# Shaping a minibinder against L,D-transpeptidase 1

The starting design was a helical minibinder of 94 residues, set against the catalytic domain of L,D-transpeptidase 1 from Mycobacterium tuberculosis. All structures and binding effects described here were computed, and only experiments could confirm them.

Target sequence: LIGVASISAHTFTVSRNGEVLRTMPASLGKPSRPTPIGSFHAMSKERTVVMDSRTIGIPLNSSDGYLLTAHYAVRVTWSGVYVHSAPWSVNSQGYANVSHGCINLSPDNAAWYFDAVTVGDPIEVV

Starting binder: MTWDLFLQFMAMSAIEQDIDISDKKEFEKLKKIFKKNFEEAKKKKEKKGMSMEEMADEMKKQFNEAKDEFVKFMGKEHFKNFLKSLKEFGKEYE

The predicted pose of the binder on its target:
């Protein structure tokens, strides 16, 4: 299973053996907090992850602060980039990159990818 | 679904629409209104055996009743987007 996240197209496209299974609207990192471009792998799968900016020294009451609970999370990097469910950004998915670096999907799409992906599967960010 | 999880969702909805919530006075006022509405909807769900979708519809109804305060804080278009996102948020708890 191969996932390709496109910064310019605002999509996450999943294929198997060269056949596209699903093209999903996505919202990636905003320009000031871009999703890193490159070749990665699904590092872990967690049904629920708490993402707290204080763990990297950013206060919650700053303009860059965040505290969120992400469901259906697939880790892409050790630095904390995930593919995950983000119901708060569904209006931007497919249209704009608004996250702090993570690959935001709708709940239905994130659940689908979470169930389909195996740890070690390639994830490309282009 | 807890109030803390709902608050996180509400805050992230504002942040990712570039709405500054660091002015705690205005956001704190909204939090009080929404906490009351959330607790009322939760009590109604428990008392009447409502589905999570029915609870989300009840919350949507109650937020529309407080529309003026929400629109004052983040604008009419952002309020509309929030209500749409609320339906998607509810899917995670069905």
């Amino acid at each position: 299973l191969i996932g390709v996240a496109s910064i310019s197209a605002h999509t996450f496209t999943v294929s198997r053996n060269g056949e596209v299974l699903r093209t999903m609207p996505a919202s990636l990192g905003k320009p000031s907090r871009p999703t890193p471009i490159g070749s990665f792998h699904a590092m872990s799968k967690e049904r629920t992850v708490v993402m707290d900016s204080r763990t990297i020294g950013i206060p919650l009451n700053s303009s860059d602060g965040y505290l969120l609970t992400a469901h259906y999370a697939v880790r892409v990097t050790w630095s904390g980039v995930y593919v995950h469910s983000a119901p708060w950004s569904v209006n931007s998915q497919g249209y704009a990159n608004v996250s702090h670096g993570c690959i935001n999907l709708s709940p239905d799409n994130a659940a689908w990818y979470f169930d389909a992906v195996t740890v070690g599967d390639p994830i490309e960010v282009v | 679904m807890t109030w803390d999880l709902f608050l996180q969702f509400m805050a992230m909805s504002a942040i990712e629409q570039d709405i500054d919530i660091s002015d705690k006075k205005e956001f704190e006022k909204l939090k009080k209104i929404f906490k009351k509405n959330f607790e009322e909807a939760k009590k109604k769900k428990e008392k009447k055996g409502m589905s999570m979708e029915e609870m989300a519809d009840e919350m949507k109804k109650q937020f529309n009743e407080a529309k003026d305060e929400f629109v004052k804080f983040m604008g009419k278009e952002h309020f509309k987007n929030f209500l749409k996102s609320l339906k998607e948020f509810g899917k995670e708890y069905e």

Two binder helices formed the interface. On helix 1, Leu5 and Gln8 met the target strand spanning Leu67 to Thr69, while Phe9, Met12 and Glu16 gathered around target Trp88. Helix 4 lay across target His71, Pro87, Asn91 and Pro107, and its Lys91 formed a salt bridge with target Asp108.

Each variant was built on, and compared with, the best design so far, called the template. Substitutions always refer to the binder.

## Variant 1

Methionine went in place of Ile21, a loop residue with no lasting target contact. Predicted binding was reduced, and the template was kept. The binder could not be placed reliably, so no contacts explained the loss.

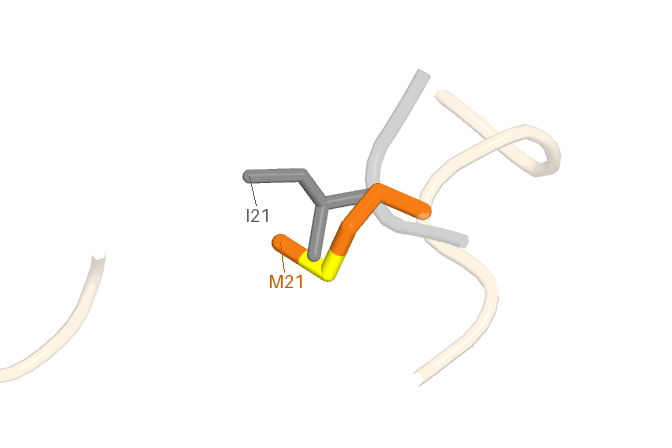
Methionine in place of Ile21, with the old binder overlaid on the new pose, the old side chain gray and the new one orange; target residues, blue in close-ups, are too distant to appear here. These views use one predicted model apiece and draw its polar contacts as dashes; the text counts only contacts that most of the models share.

## Variant 2

This variant had lysine in place of Ala11 and alanine in place of Met52, neither of which had engaged the target. Predicted binding was essentially unchanged, and the pair was not adopted. Lys11 hydrogen-bonded to the backbone of target Ser62 and Gly65, but binder Leu5 and Gln8 let go of target Thr69, so gains and losses may have cancelled.

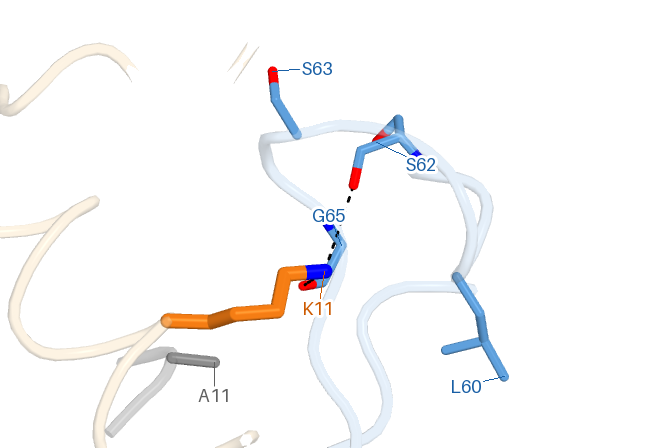
Lysine in place of Ala11, with target Leu60, Ser62, Ser63 and Gly65.

## Variant 3

Asparagine stood in place of Ser13, which had grazed target Trp88, and lysine in place of Glu40, which lay outside the interface. The pair was predicted to be harmless but brought no clear gain, leaving the template as it was. Asn13 rested against target Trp88 and hydrogen-bonded to its backbone, while Lys40 found no partner.

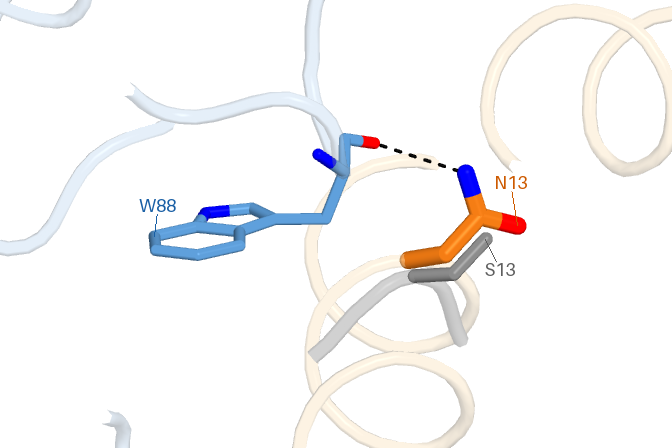
Asparagine in place of Ser13, beside target Trp88.

## Variant 4

Four substitutions came together: aspartate in place of Leu5, tryptophan in place of Gln8, lysine in place of Ala11 and asparagine in place of Ser13. Leu5 had touched target Thr69, while Gln8 had hydrogen-bonded to that threonine and leaned on target Leu67. Ala11 and Ser13 had made little or no contact.

Predicted binding was improved, and this became the template. Trp8 spread over target Gly65, Tyr66 and Leu67, hydrogen-bonding to the Leu67 backbone. Asn13 again engaged target Trp88, Asp5 only brushed target Thr69, and Lys11 held no steady contact. The broad indole ring, which can both cover a strand and donate a hydrogen bond, plausibly contributed, although its effect was not isolated.

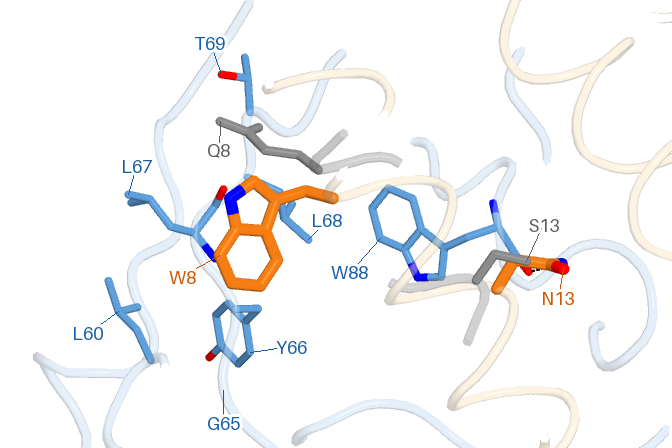
Tryptophan in place of Gln8 and asparagine in place of Ser13, with target Leu60, Gly65 to Thr69 and Trp88.

## Variant 5

Tyrosine went in place of Leu7 and methionine in place of Ile21, both previously without a regular target partner. A slight predicted gain made this the new template. Met21 reached target Ser63, whereas Tyr7 stayed free. Binder Trp8 shifted its contacts from target Gly65 to Leu68, and binder Ile15 met target Asp64. Since Met21 alone had been disfavored in variant 1, its effect probably depended on the surrounding substitutions.

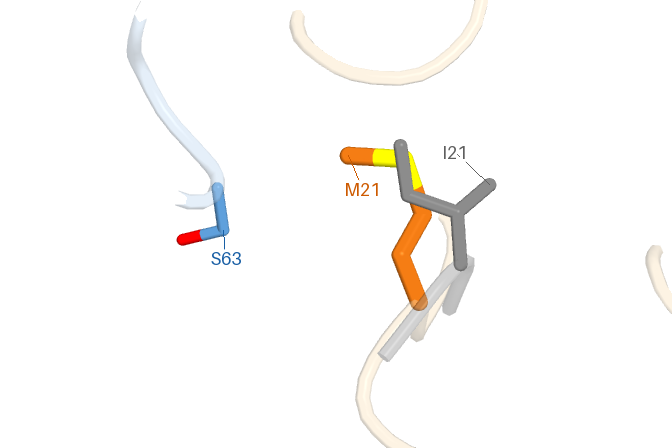
Methionine in place of Ile21, with target Ser63.

## Variant 6

Valine in place of Ile19 and isoleucine in place of Ala66 altered a loop and helix 3, at sites outside the interface. The calculation was indifferent, and neither was retained. Both new side chains stayed off the target, though binder Glu16 added hydrogen bonds to the backbone of target Ser89 and Ser92.

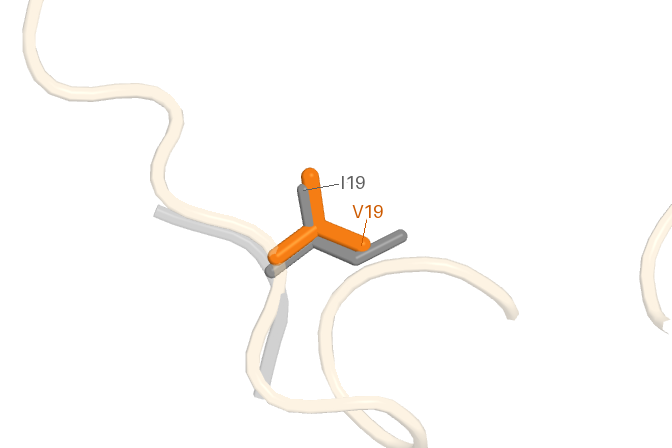
Valine in place of Ile19, with no target residue near enough to draw.

## Variant 7

Valine was tried in place of Asn13, and histidine in place of Asn81. The asparagines had touched and hydrogen-bonded to target Trp88 and Asn91, respectively. Predicted binding stayed about level, so the template stood. His81 preserved the contacts with target Asn91, as might be expected of a bond made through the binder's backbone. Val13 lay against target Trp88 without a hydrogen bond, suggesting that this bond was dispensable.

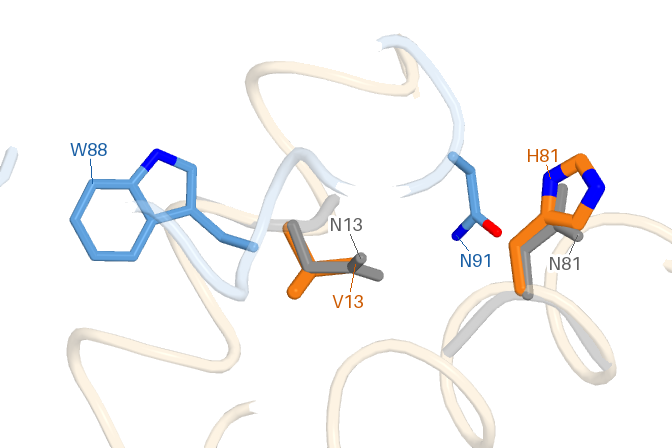
Histidine in place of Asn81 and valine in place of Asn13, with target Asn91 and Trp88.

## Variant 8

The sole substitution was phenylalanine in place of Asn13, which had contacted target Trp88 and bonded to its backbone. It was favored by the calculation and entered the template. Phe13 gave up the hydrogen bond but kept the packing. Elsewhere, binder Lys11 gained contact with target Gly65, binder Ile15 met target Tyr66, and binder Glu16 hydrogen-bonded to target Asn104. A large nonpolar ring probably complemented the target's tryptophan better than serine, asparagine or the smaller valine had.

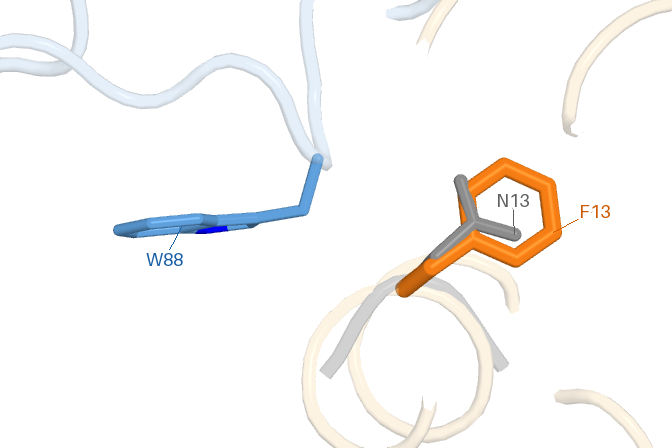
Phenylalanine in place of Asn13, beside target Trp88.

## Variant 9

Glutamate in place of Lys48 and lysine in place of Glu65 reversed two charges that had no target partners. Predicted binding was about the same, and the template was retained. Neither new residue reached the target, and a few helix 1 contacts lapsed at no evident cost.

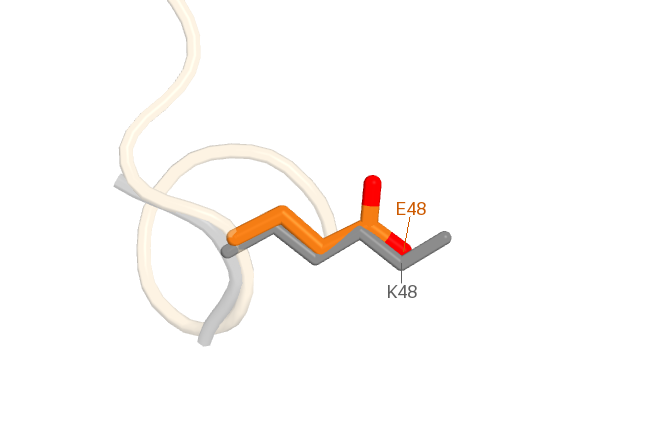
Glutamate in place of Lys48, with no target residue within drawing range.

## Variant 10

This variant carried leucine in place of Lys11, tryptophan in place of Glu16, tyrosine in place of Lys24 and phenylalanine in place of Glu92. In the template, Lys11 had hydrogen-bonded to the backbone of target Leu60, Ser62 and Gly65. Glu16 had bonded to target Trp88 and Asn104, and Glu92 to target Ser85, while Lys24 had been free.

A large predicted loss followed, and the set was discarded. No dependable binding arrangement emerged. Exchanging three hydrogen-bonding side chains for bulky hydrophobic ones was a plausible cause, but the blame could not be apportioned.

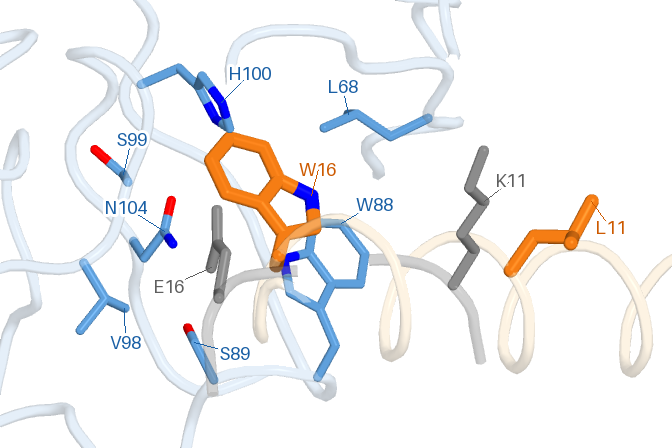
Tryptophan in place of Glu16 and leucine in place of Lys11, with target residues including Trp88, Val98 and Asn104.

## Variant 11

Asparagine returned in place of Phe13, the neighbor of target Trp88, along with glutamate in place of the noncontacting Lys67. The pair was predicted to be harmful and was dropped. Asn13 regained its bond to the target backbone, but binder Lys11, Ile15 and Glu16 each lost a packing contact. Glu67 stayed off the target, so the result supported the inference that the ring at position 13 outweighed the hydrogen bond.

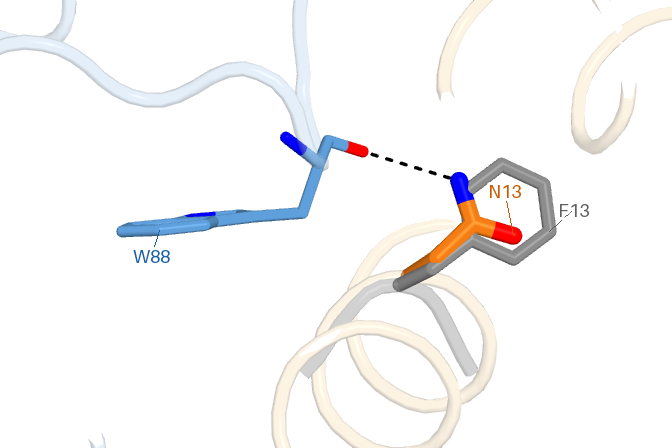
Asparagine in place of Phe13, beside target Trp88.

## Variant 12

Histidine went in place of Lys11, tyrosine in place of Met12, glutamine in place of Lys84 and threonine in place of Glu92. Lys11 had held the target loop around Ser62, and Met12 had nestled among target Tyr66, Leu68 and Trp88. Lys84 had skimmed target Val90 and Asn91, while Glu92 had contacted target His71, Ser85, Pro87 and Pro107.

Predicted binding was sharply reduced, and the template stayed. The modelled complex was too uncertain to interpret, although crowding at position 12 and lost hydrogen bonds were both possible.

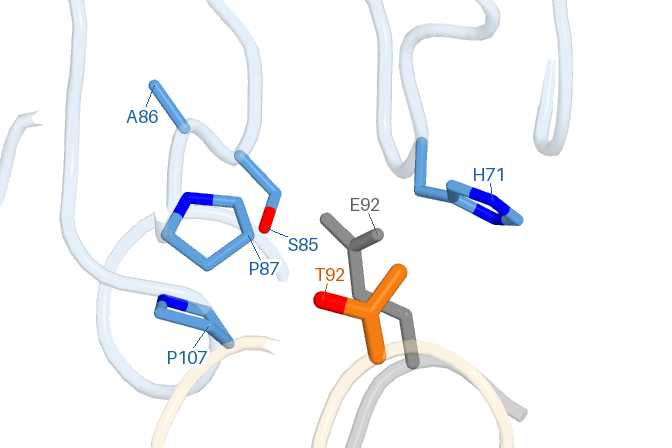
Threonine in place of Glu92, with target His71, Ser85, Ala86, Pro87 and Pro107.

## Variant 13

Lysine in place of Glu65, a helix 3 residue outside the interface, was now tried alone. It was neutral in the calculation and was not carried forward. Lys65 found no target partner. As in variant 9, helix 1 lost some packing against target Gly65, Tyr66 and Leu68, which suggested that those particular contacts were marginal.

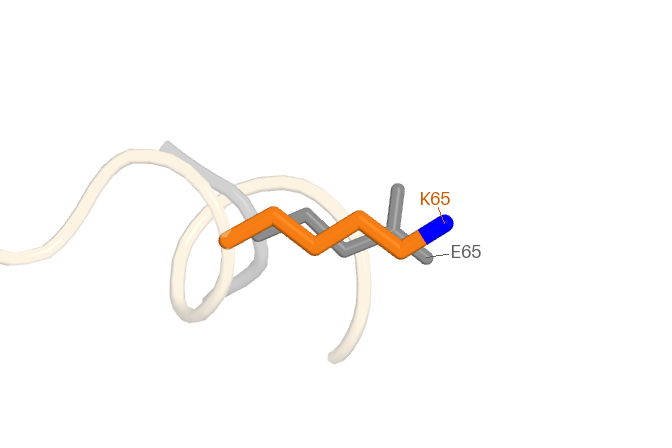
Lysine in place of Glu65, with no target residue close enough to show.

## Variant 14

The substitutions were valine in place of both Met12 and Asn81, tyrosine in place of Lys84 and leucine in place of Ser85. Met12 had touched target Tyr66, Leu68 and Trp88, Asn81 had engaged target Asn91, and Lys84 had made only glancing contact. Binder Ser85 had hydrogen-bonded to the backbone of target Pro87.

The calculation strongly disfavored the combination, which was set aside. With no trustworthy placement of the binder, the cause remained open. Valine may have been too short at position 12, or leucine too bulky at position 85.

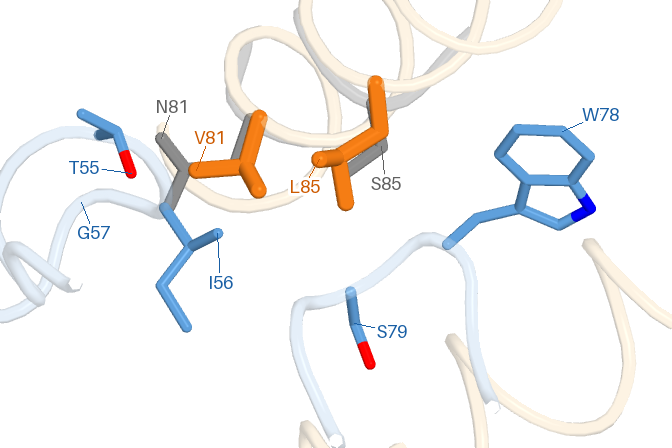
Leucine in place of Ser85 and valine in place of Asn81, with the old binder overlaid on the new pose and target Thr55, Ile56, Gly57, Trp78 and Ser79 drawn.

## Variant 15

Leucine stood in place of Lys84, at the fringe of target Val90 and Asn91, and histidine in place of Glu92, the hydrogen-bond partner of target Ser85. Predicted binding was effectively unchanged, and the template was kept. Leu84 made no lasting contact, but His92 preserved both the bond and the packing against target His71, Pro87 and Pro107. Position 92 therefore seemed not to require a negative charge.

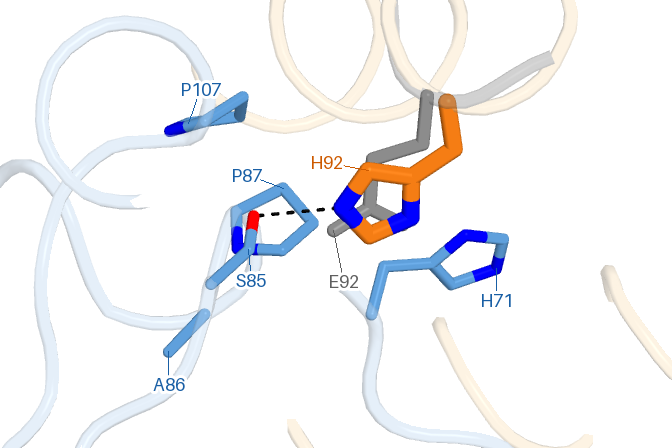
Histidine in place of Glu92, with target His71, Ser85, Ala86, Pro87 and Pro107.

## Variant 16

This variant combined glutamine in place of Trp8, tyrosine in place of both Phe13 and Glu88, and methionine in place of Glu92. Trp8 had covered target Tyr66 to Leu68, and Phe13 had met target Trp88. Both glutamates had touched target Pro87 and Pro107, with Glu92 also bonding to target Ser85.

The set was predicted to be very harmful and was rejected. Both tyrosines kept their predecessors' partners. Gln8 retained the bond to the backbone of target Leu67 but lost target Tyr66, and Met92 lost target Ser85 and Pro107. These losses may have outweighed a new salt bridge between binder Asp18 and target Lys30.

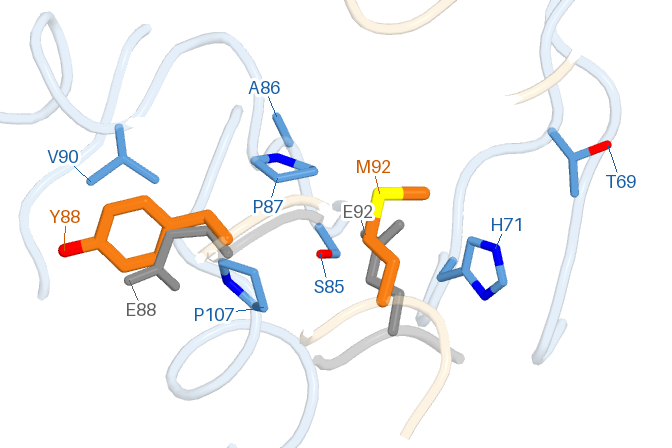
Methionine in place of Glu92 and tyrosine in place of Glu88, with target residues including His71, Ser85, Pro87, Val90 and Pro107.

## Variant 17

Aspartate went in place of both Trp8 and Lys84, arginine in place of Ile15 and threonine in place of Met21. Trp8 had lain along target Tyr66 to Leu68, Ile15 against target Asp64 and Tyr66, and Met21 against target Ser63. Lys84 had scarcely reached target Val90 and Asn91.

The predicted loss was large, and the template remained. Arg15 hydrogen-bonded to target His100 and the backbone of target Ser63 to Gly65, and Asp84 bonded to target Asn91. However, Asp8 hardly met the strand, Thr21 lost contact, and binder Lys11 lost its bonds to the target backbone. Arg15 may have competed with Lys11 for the same loop, and the new polar contacts apparently could not make up for what was lost.

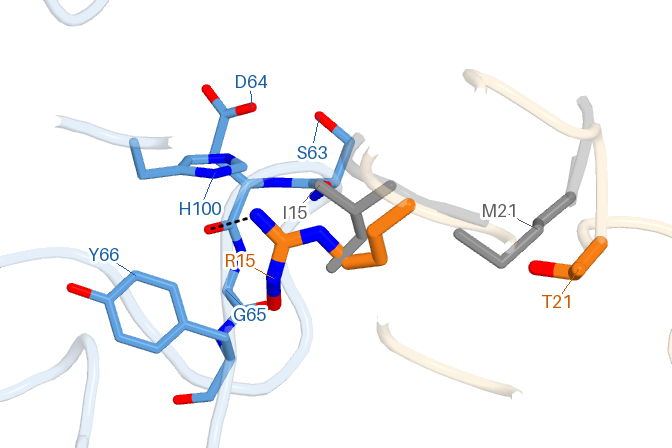
Arginine in place of Ile15 and threonine in place of Met21, with target Ser63 to Tyr66 and His100.

## The final design and what the target favored

The best design was variant 8, with predicted binding greatly improved over the start and an interface modelled with moderate confidence. It carried Asp5, Trp8 and Lys11 from variant 4, Tyr7 and Met21 from variant 5, and its own Phe13.

Final binder: MTWDDFYWFMKMFAIEQDIDMSDKKEFEKLKKIFKKNFEEAKKKKEKKGMSMEEMADEMKKQFNEAKDEFVKFMGKEHFKNFLKSLKEFGKEYE

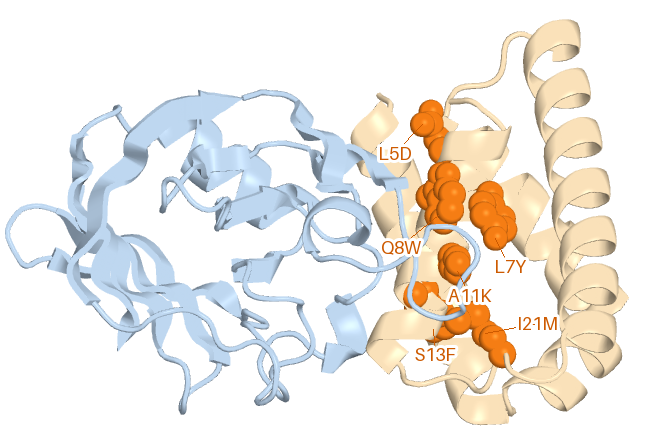
The final complex, with the target pale blue, the binder pale orange and side chains that differ from the start as orange spheres.

On binder helix 1, the predictions favored broad nonpolar side chains: Trp8 along target Tyr66 to Leu68, and Phe9, Met12 and Phe13 around target Trp88. Of these, only Phe13 had its benefit isolated. Long polar side chains flanked them, with binder Lys11 bonding to the target loop around Ser62 and binder Glu16 to target Trp88 and Asn104.

On helix 4, the favored design kept binder Asn81 against target Asn91, binder Ser85, Glu88 and Phe89 around target Pro87, and binder Lys91 opposite target Asp108. Position 92 accepted glutamate or histidine, both able to hydrogen-bond to target Ser85.

The calculations disfavored combinations that removed the ring at position 8, replaced Met12, or put hydrophobic residues at the hydrogen-bonding positions 11, 16, 85 and 92, though these substitutions were tested only in groups. Charge reversals away from the interface brought no predicted gain, and extra hydrogen bonds were no dependable substitute for aromatic packing.